Researcher: The target is a bacterial GTP cyclohydrolase, possibly just one domain of it: MFVVIITYTKSLEIVDKYLAEHRAFLDEGYKKNCFVASGPKNPRVGGIIISQLKDKQQLETILSEDPYCIHQVADYKIMEFNPVKFHKDFASFI

The starting binder is a nanobody: EVQLLESGGGLVQPGGSLRLSCAASGFTSSDYAMSWVRQAPGKGPEWVSGIGPFFGTIYYADSVQGRFTISRDNSKNTLYLQMNSLRAEDTAVYYCARDKIIFLGGRILVIYMDSRGQGTLVTVSS

Co-folded model of the target and the binder:
């Protein structure tokens, strides 16, 4: 399971030009069971994606389709963890 | 070994249509970003269209938007370019390319052409 940390490298004005396309990218990720949850950081300097994928290279390849990546308005950090304890309602994502 | 074989080029009149094919072997094309690049006589290469890997996100150069359609048939491991409303300026050798993704320093994503075929000639002339 992966945590993707997105950090904006441009102003919010520039980033927001691609927000609708970014949300469409996320919708496809949910449809294909790649993503579990996502949202903006607080404060809004980036975002987080939680991915149920098990292959880091596959996740990197998928993230290349993110409009934020294509338009170079964000950097990505990928962290892997093994969920050894979790809420019962989370079990379907493991 | 990675191989890309373009076909479907030829001579066509302005306003006509052609469908280019790119047969891929030695890899699964749906695992990679794939693109069409063209090179007109005496000019540098020009990116035309791309299709992303797993989500299949599609992009077009402004010069071909609304006239060209990229597609992929995963069962045949083949990429297509449907070209409609062809113009003289579309005359070029068309290349199918496999694109590679690199994380520089673990944070920066870079996309570049990894492999291409030998090309297929499209001539648009009266």
């Amino acid at each position: 399971m992966f945590v993707v940390i997105i950090t904006y490298t441009k102003s919010l004005e520039i980033v927001d030009k691609y927000l609708a396309e970014h949300r469409a990218f996320l919708d496809e990720g949910y449809k294909k069971n790649c993503f579990v949850a996502s949202g903006p950081k607080n404060p809004r300097v980036g975002g987080i994606i939680i991915s149920q994928l098990k292959d880091k290279q596959q996740l990197e390849t998928i993230l290349s389709e993110d409009p934020y990546c294509i338009h170079q308005v964000a950097d990505y950090k990928i962290m892997e963890f093994n969920p050894v304890k979790f809420h019962k309602d989370f079990a379907s994502f493991i | 070994e990675v191989q890309l074989l373009e076909s479907g080029g030829g001579l066509v009149q302005p306003g006509g249509s052609l469908r280019l094919s790119c047969a891929a072997s030695g890899f699964t094309s749906s695992d990679y970003a794939m693109s069409w690049v063209r090179q007109a006589p005496g000019k540098g290469p020009e990116w035309v269209s791309g299709i992303g890997p797993f989500f299949g996100t599609i992009y077009y150069a402004d010069s071909v938007q609304g006239r060209f359609t990229i597609s992929r048939d995963n069962s045949k491991n083949t990429l297509y370019l449907q070209m409609n409303s062809l113009r003289a300026e579309d005359t070029a050798v068309y290349y199918c390319a496999r694109d590679k993704i690199i994380f520089l320093g673990g944070r920066i994503l870079v996309i570049y052409m990894d492999s291409r075929g030998q090309g297929t000639l499209v001539t648009v002339s009266s």

Where does it sit?

Modeller: On a mostly helical surface, around target Phe25 to Lys32 and Gln58 to Ile70, beside a strand carrying Asp75 and Tyr76. Numbering is sequential along each chain, with no antibody scheme. All structures and outcomes here are computed, not measured.

Researcher: Each round changes the best design so far, the parent. Binder Ile101 touches target Thr61 and Ser64, while binder Phe103 touches Glu60 and Ile78. Would ordering Ile101Val with Phe103Glu give me a better binder?

Modeller: No, a worse one is predicted, so the parent stays. No reliable pose emerges. The new glutamate may be repelled by target Glu60, but that is an inference.

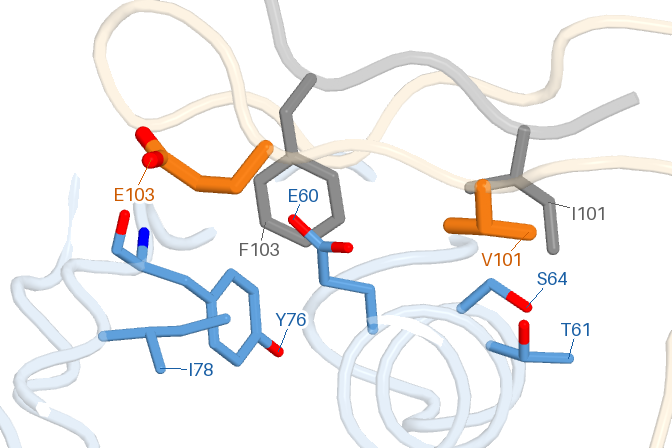
Ile101Val and Phe103Glu near target Glu60, Thr61 and Ile78, with old side chains gray, new ones orange and target residues blue. Here and below, any dashes link polar atoms that lie close in one sampled model; the text follows the consensus of the predictions, so the two can differ.

Researcher: Binder Phe55, in CDR2, nestles among target Phe25, Glu28, Gly29, Lys32, Cys34, Ile62 and Glu65. Binder Arg107, in CDR3, pairs backbones with target Tyr76, near the like charge of Lys77. Phe55Tyr with Arg107Phe: keep or toss?

Modeller: Toss; predicted binding worsens, and the pose is uncertain. The pocket may accommodate a hydroxyl poorly, though either change could be responsible.

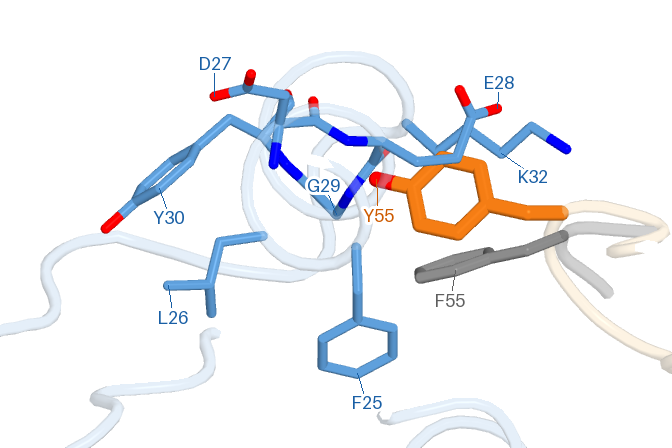
Phe55Tyr, laid onto the parent's pose, among target Phe25, Glu28, Gly29 and Lys32.

Researcher: At that same pocket and strand, is Phe55Asn with Arg107Phe something I'd regret ordering?

Modeller: Probably; modelled binding gets far worse, with no trustworthy pose. The previous round also has Arg107Phe, so the steeper fall suggests that small, polar asparagine fills the pocket less well than a ring.

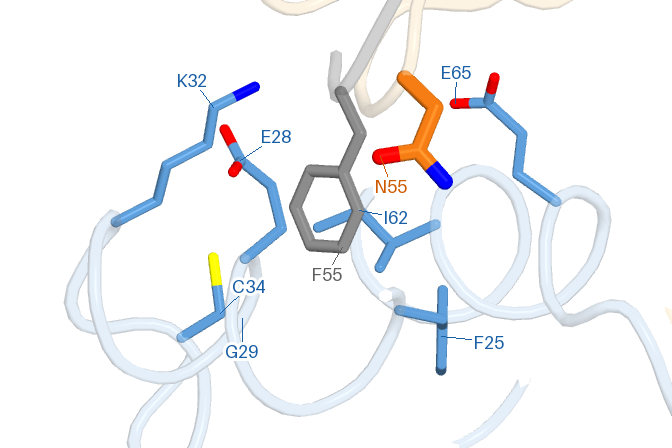
Phe55Asn among target Phe25, Lys32, Cys34 and Ile62.

Researcher: Binder Phe54 lies against target Gln58, Thr61 and Ile62, with a backbone hydrogen bond to Lys32. Binder Phe103 still meets target Glu60 and Ile78. Could Phe54Tyr with Phe103Val give a tighter hold?

Modeller: Yes, a tighter hold is predicted, and this becomes the parent. Tyr54 keeps the same contacts, Val103 keeps only target Glu60, and binder Ile108 gains target Tyr76. A smaller residue at 103 may let CDR3 settle, but neither change is isolated.

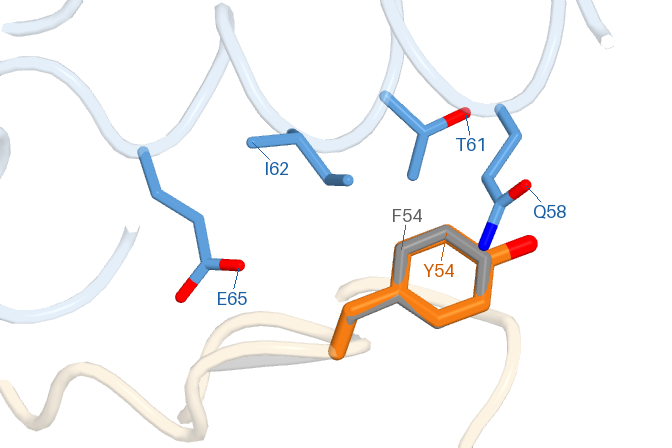
Phe54Tyr beside target Gln58, Thr61, Ile62 and Glu65.

Researcher: Binder Arg107 now forms a salt bridge with target Asp75, and Phe55 occupies its pocket. If Phe55Trp and Arg107Tyr were the only differences from the parent, would binding remain the same?

Modeller: No, it is expected to decrease sharply. The variant cannot be placed with confidence; tryptophan may simply be too bulky for the pocket.

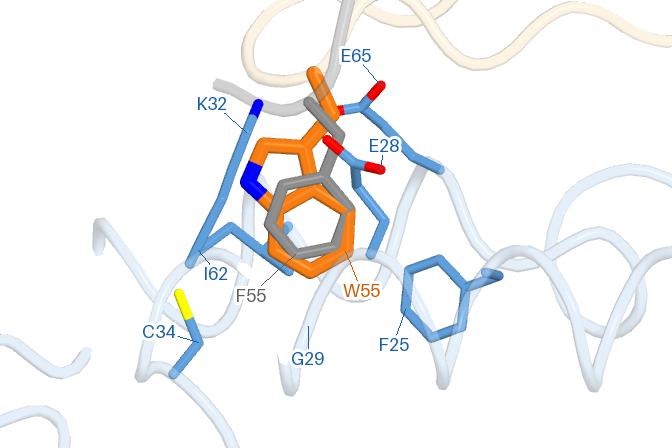
Phe55Trp among target Phe25, Gly29, Cys34 and Ile62.

Researcher: Binder Arg107 has that salt bridge, while Ile108 touches target Leu63, Ser64, Cys69 and Tyr76, with a backbone hydrogen bond to Gln72. Pick the word for Arg107Tyr with Ile108Arg: stronger or weaker?

Modeller: Stronger, as modelled, and both carry forward. Arg108 takes over the bridge to target Asp75, while Tyr107 rests on that aspartate and pairs backbones with Tyr76. Binder Leu109 gains target Leu63, and binder Phe55 gains Phe35, though hydrogen bonds elsewhere are both lost and gained. The loop seems to find a better fit along the strand. Arg107Tyr being tolerated here also points to tryptophan as the previous round's problem.

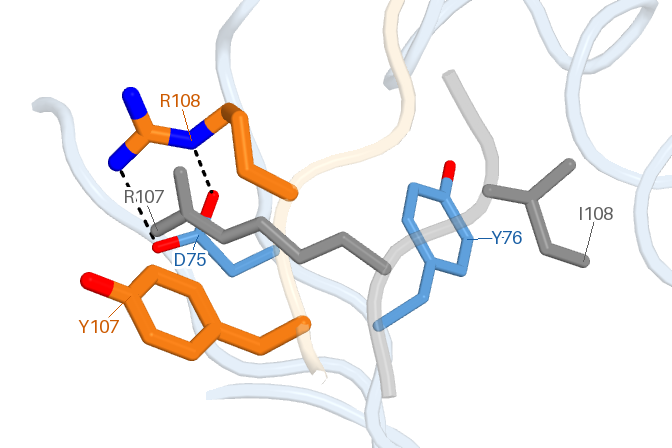
Ile108Arg and Arg107Tyr by target Asp75 and Tyr76, with the old binder laid onto the new pose.

Researcher: Binder Phe55's pocket now includes target Phe35, and binder Val103 touches Glu60. Would ordering Phe55Tyr with Val103Ile give me a better binder?

Modeller: No, the prediction is far worse, without a dependable pose. Tyrosine at 55 fares badly with a different partner, which casts suspicion on its hydroxyl without clearing Val103Ile.

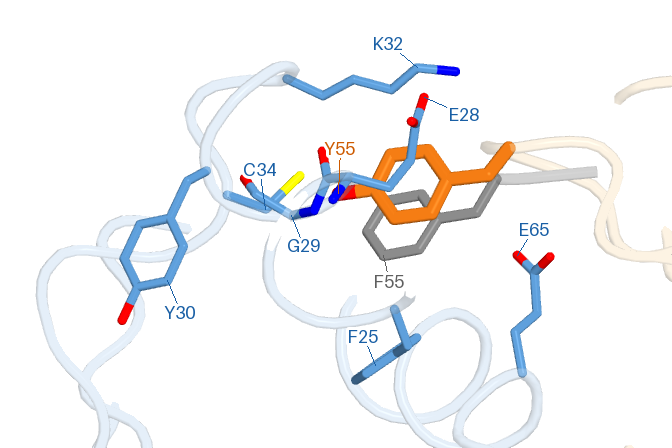
Phe55Tyr, laid onto the parent's pose, near target Phe25, Gly29, Cys34 and Glu65.

Researcher: Binder Thr57 rests on target Glu65 and hydrogen-bonds to it through both backbone and side chain. Thr57Trp: keep or toss?

Modeller: Toss; computed binding worsens. Tryptophan reaches target Ala24 and Phe25 and keeps the backbone bond, but loses the side-chain bond. Extra packing apparently cannot replace a hydroxyl paired with a carboxylate.

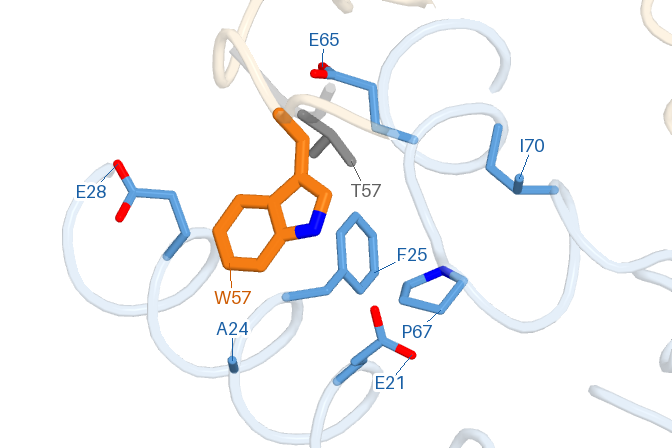
Thr57Trp near target Ala24, Phe25 and Glu65.

Researcher: Binder Leu109, in CDR3, contacts target Leu63, Cys69 and Tyr76. Is Leu109Ile something I'd regret ordering?

Modeller: No, it greatly improves predicted binding and joins the parent. Ile109 keeps those contacts, adding target Ser64 and a backbone hydrogen bond to Gln72. Binder Tyr59 gains target His71, and binder Ile101 shifts from Thr61 and Ser64 to Glu60. Isoleucine branches closer to the backbone, which probably steadies the extended loop and fits this hydrophobic patch better.

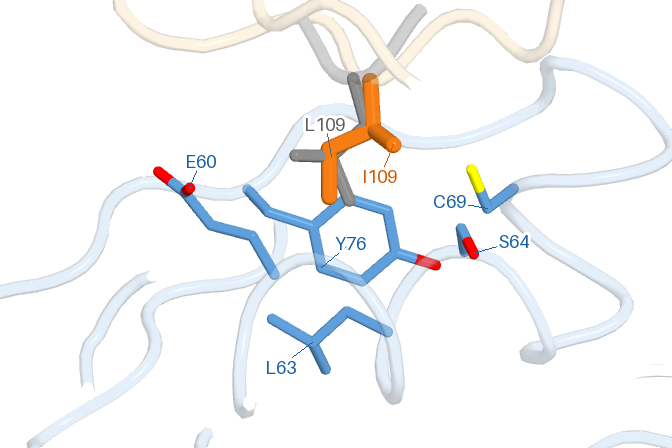
Leu109Ile against target Leu63, Ser64, Cys69 and Tyr76.

Researcher: Binder Ile109 sits in that patch, and Tyr107 lies along target Asp75 and Tyr76. Could Tyr107Ser with Ile109Leu tighten the hold?

Modeller: No, the modelled hold is looser. Ser107 keeps the backbone pairing but loses target Asp75, and Leu109 gives up target Ser64 and Gln72. Undoing the isoleucine probably contributes; serine's share is unclear.

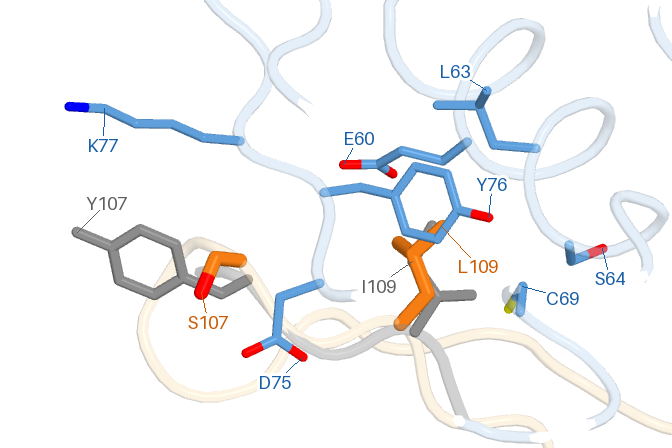
Ile109Leu and Tyr107Ser near target Ser64, Cys69, Asp75 and Tyr76.

Researcher: Binder Phe55 fills its pocket, and Arg108 bridges to target Asp75. With only Phe55Tyr and Arg108Thr, would binding remain the same?

Modeller: No, a large decrease is predicted. Tyr55 hydrogen-bonds to the backbone of target Phe25 and Gly29 but loses Cys34 and Phe35, while binder Tyr54 slips off Gln58 and Thr61. Thr108 makes only a hydrogen bond to target Asp75. Both a displaced CDR2 and the lost charge pair could matter.

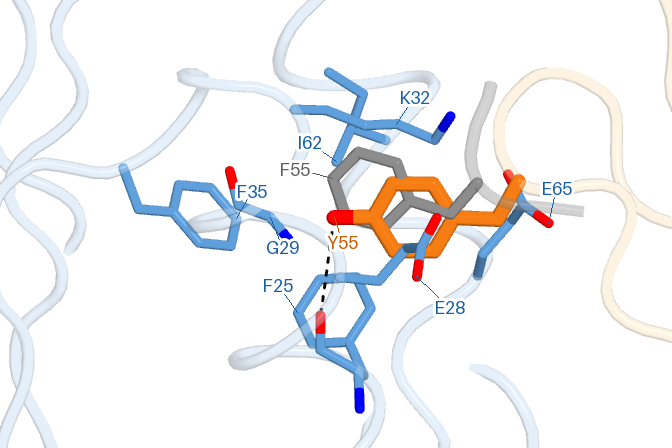
Phe55Tyr among target Phe25, Gly29, Phe35 and Ile62.

Researcher: Binder Ile101 touches target Glu60, and Ile109 occupies the patch around target Cys69. Is Ile101Val with Ile109Leu stronger or weaker?

Modeller: Weaker, by prediction. Val101 adds target Ser64, while Leu109 gains target Glu60 but again loses Ser64 and Gln72. Leucine is the likelier cause, given the earlier direct comparison at 109.

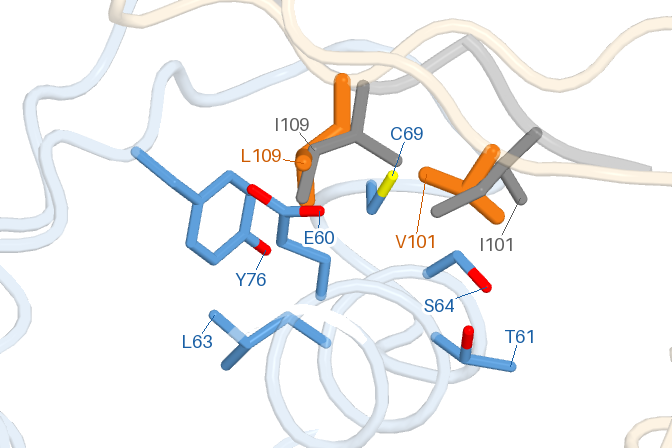
Ile109Leu and Ile101Val near target Glu60, Ser64, Cys69 and Tyr76.

Researcher: Binder Ile101 still meets target Glu60, and binder Tyr107 meets Asp75 and Tyr76. Would ordering Ile101Glu with Tyr107Gln improve on the parent?

Modeller: No, expect a far worse binder, with no credible pose. Placing another carboxylate beside target Glu60 plausibly causes repulsion, although losing the ring at 107 may also cost something.

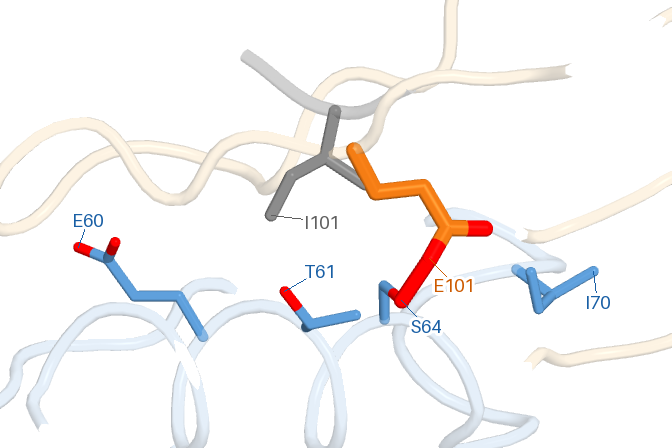
Ile101Glu near target Glu60, Thr61 and Ser64.

Researcher: In the binder's CDR1, neither Ser29 nor Ala33 touches the target consistently. Ser29Phe with Ala33Pro: keep or toss?

Modeller: Keep; computed binding improves, making this the parent. Pro33 meets target Thr61, and binder Ile101 regains Thr61 and Ser64, though binder Pro53 and Tyr59 lose target Glu65 and His71, respectively. Proline may stiffen the loop while adding contact. Phe29 makes no lasting contact, but an indirect contribution remains possible.

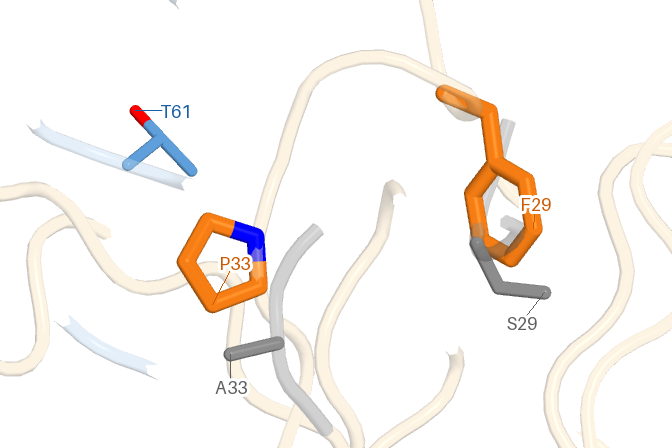
Ala33Pro and Ser29Phe, shown with target Thr61.

Researcher: Binder Ile101 now spans target Glu60, Thr61 and Ser64, while its neighbour Ile102 has no stable contact. Would I regret ordering Ile101Val with Ile102Val?

Modeller: Not really; predicted binding is essentially unchanged, and the parent stays. Val101 reaches the same residues and Val102 remains uninvolved, so the missing methyl groups seem dispensable.

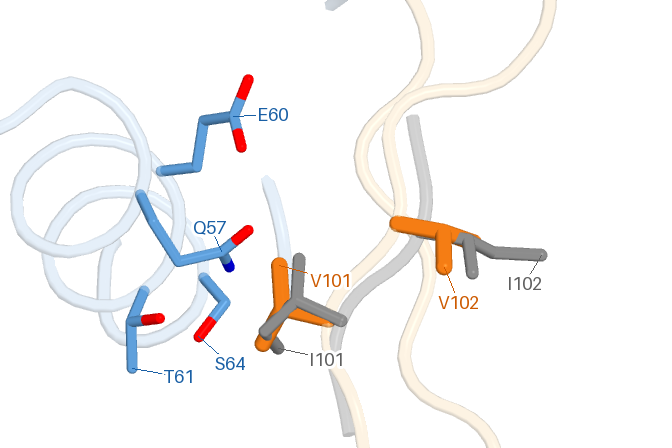
Ile101Val and Ile102Val, shown with target Glu60, Thr61 and Ser64.

Researcher: Binder Gly52, in CDR2, just grazes target Glu65, and binder Arg108 bridges to Asp75. Could Gly52Ala with Arg108Leu give a tighter hold?

Modeller: No, a much looser one is modelled. Ala52 presses on target Glu65, and Leu108 swaps the bridge for target Glu60, Leu63, Cys69 and Tyr76. Binder Pro33 loses target Thr61, and binder Tyr54 loses its bond to Glu65. The missing charge, crowding in CDR2, or both may be responsible.

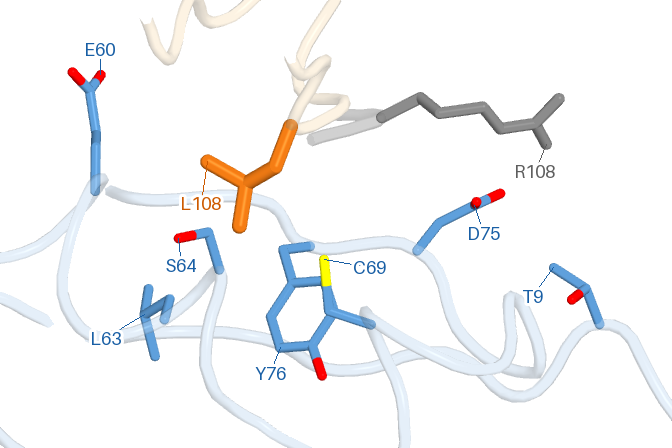
Arg108Leu near target Leu63, Cys69, Asp75 and Tyr76.

Researcher: Binder Ile111 touches target Ser64, which Ile101 also contacts along with Glu60 and Thr61. With only Ile101Val and Ile111Leu, would binding remain the same?

Modeller: Yes, about the same is predicted, so neither is adopted. Val101 keeps its contacts, and Leu111 merely brushes target Ser64, suggesting that this contact contributes little.

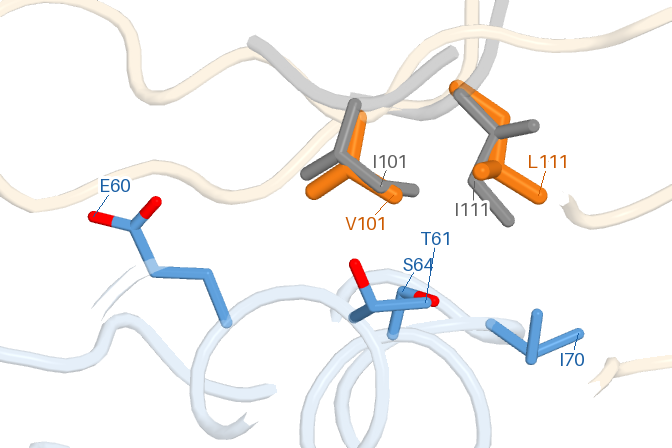
Ile101Val and Ile111Leu near target Glu60, Thr61, Ser64 and Ile70.

Researcher: Take Ile101Val alone, where isoleucine lies on target Glu60, Thr61 and Ser64. Stronger or weaker?

Modeller: Neither; computed binding is about equal, and the parent stands. Valine keeps those contacts and adds a backbone hydrogen bond to target Gln57, without evident benefit. This suggests its partner changes cause the earlier losses, although the parents differ.

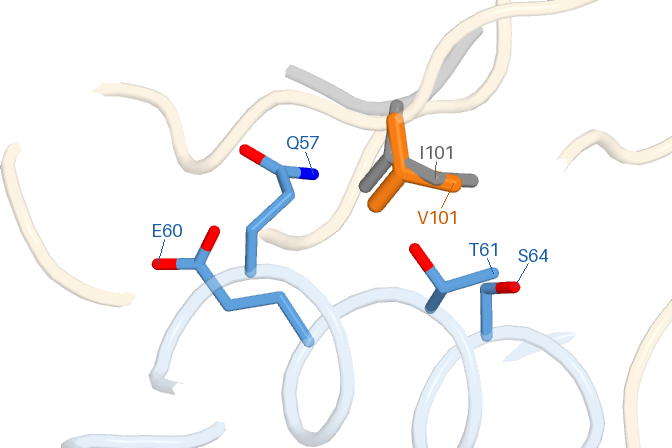
Ile101Val beside target Gln57, Glu60, Thr61 and Ser64.

Researcher: Binder Tyr54 covers target Gln58, Thr61 and Ile62, and binder Tyr107 lies along Asp75 and Tyr76. Would ordering Tyr54Asn with Tyr107Asp give me a better binder?

Modeller: No, a worse one is predicted. The backbone hydrogen bonds survive, but Asn54 loses target Gln58 and Thr61, and Asp107 sits against target Asp75. Lost packing and neighbouring negative charges are both plausible causes.

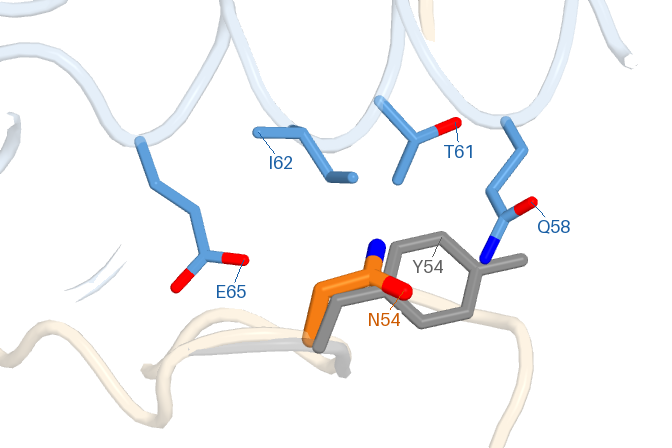
Tyr54Asn beside target Gln58, Thr61, Ile62 and Glu65.

Researcher: Which design comes out best overall?

Modeller: The one carrying Ser29Phe, Ala33Pro, Phe54Tyr, Phe103Val, Arg107Tyr, Ile108Arg and Leu109Ile. It is predicted to bind far better than the start, with a confidently modelled interface. Its sequence is: EVQLLESGGGLVQPGGSLRLSCAASGFTFSDYPMSWVRQAPGKGPEWVSGIGPYFGTIYYADSVQGRFTISRDNSKNTLYLQMNSLRAEDTAVYYCARDKIIVLGGYRIVIYMDSRGQGTLVTVSS

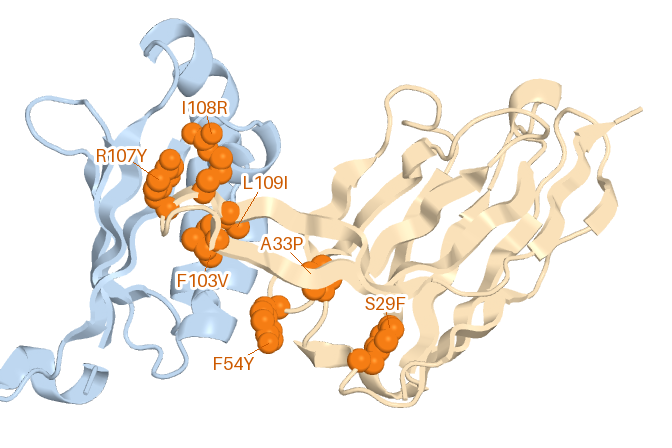
The final complex, with the target pale blue, the binder pale orange and side chains that differ from the start as orange spheres.

Researcher: What does this target want from a binder?

Modeller: The predictions favor two anchors. In CDR2, they favor phenylalanine at 55 in the pocket around target Phe25 and Ile62, an aromatic ring at 54, and threonine at 57 joining the loop's backbone in hydrogen-bonding to target Glu65. In CDR3, they favor isoleucine at 109 against target Leu63, Cys69 and Tyr76, alongside tyrosine at 107 pairing with the strand and arginine at 108 bridging to target Asp75. Proline at 33 and valine at 103 accompany gains, and either isoleucine or valine serves at 101.

They disfavor tryptophan at 57 and leucine at 109. On the less certain evidence of paired changes, they also argue against larger or more polar residues at 55, removing the charge at 108, and placing acidic side chains near target Glu60 or Asp75.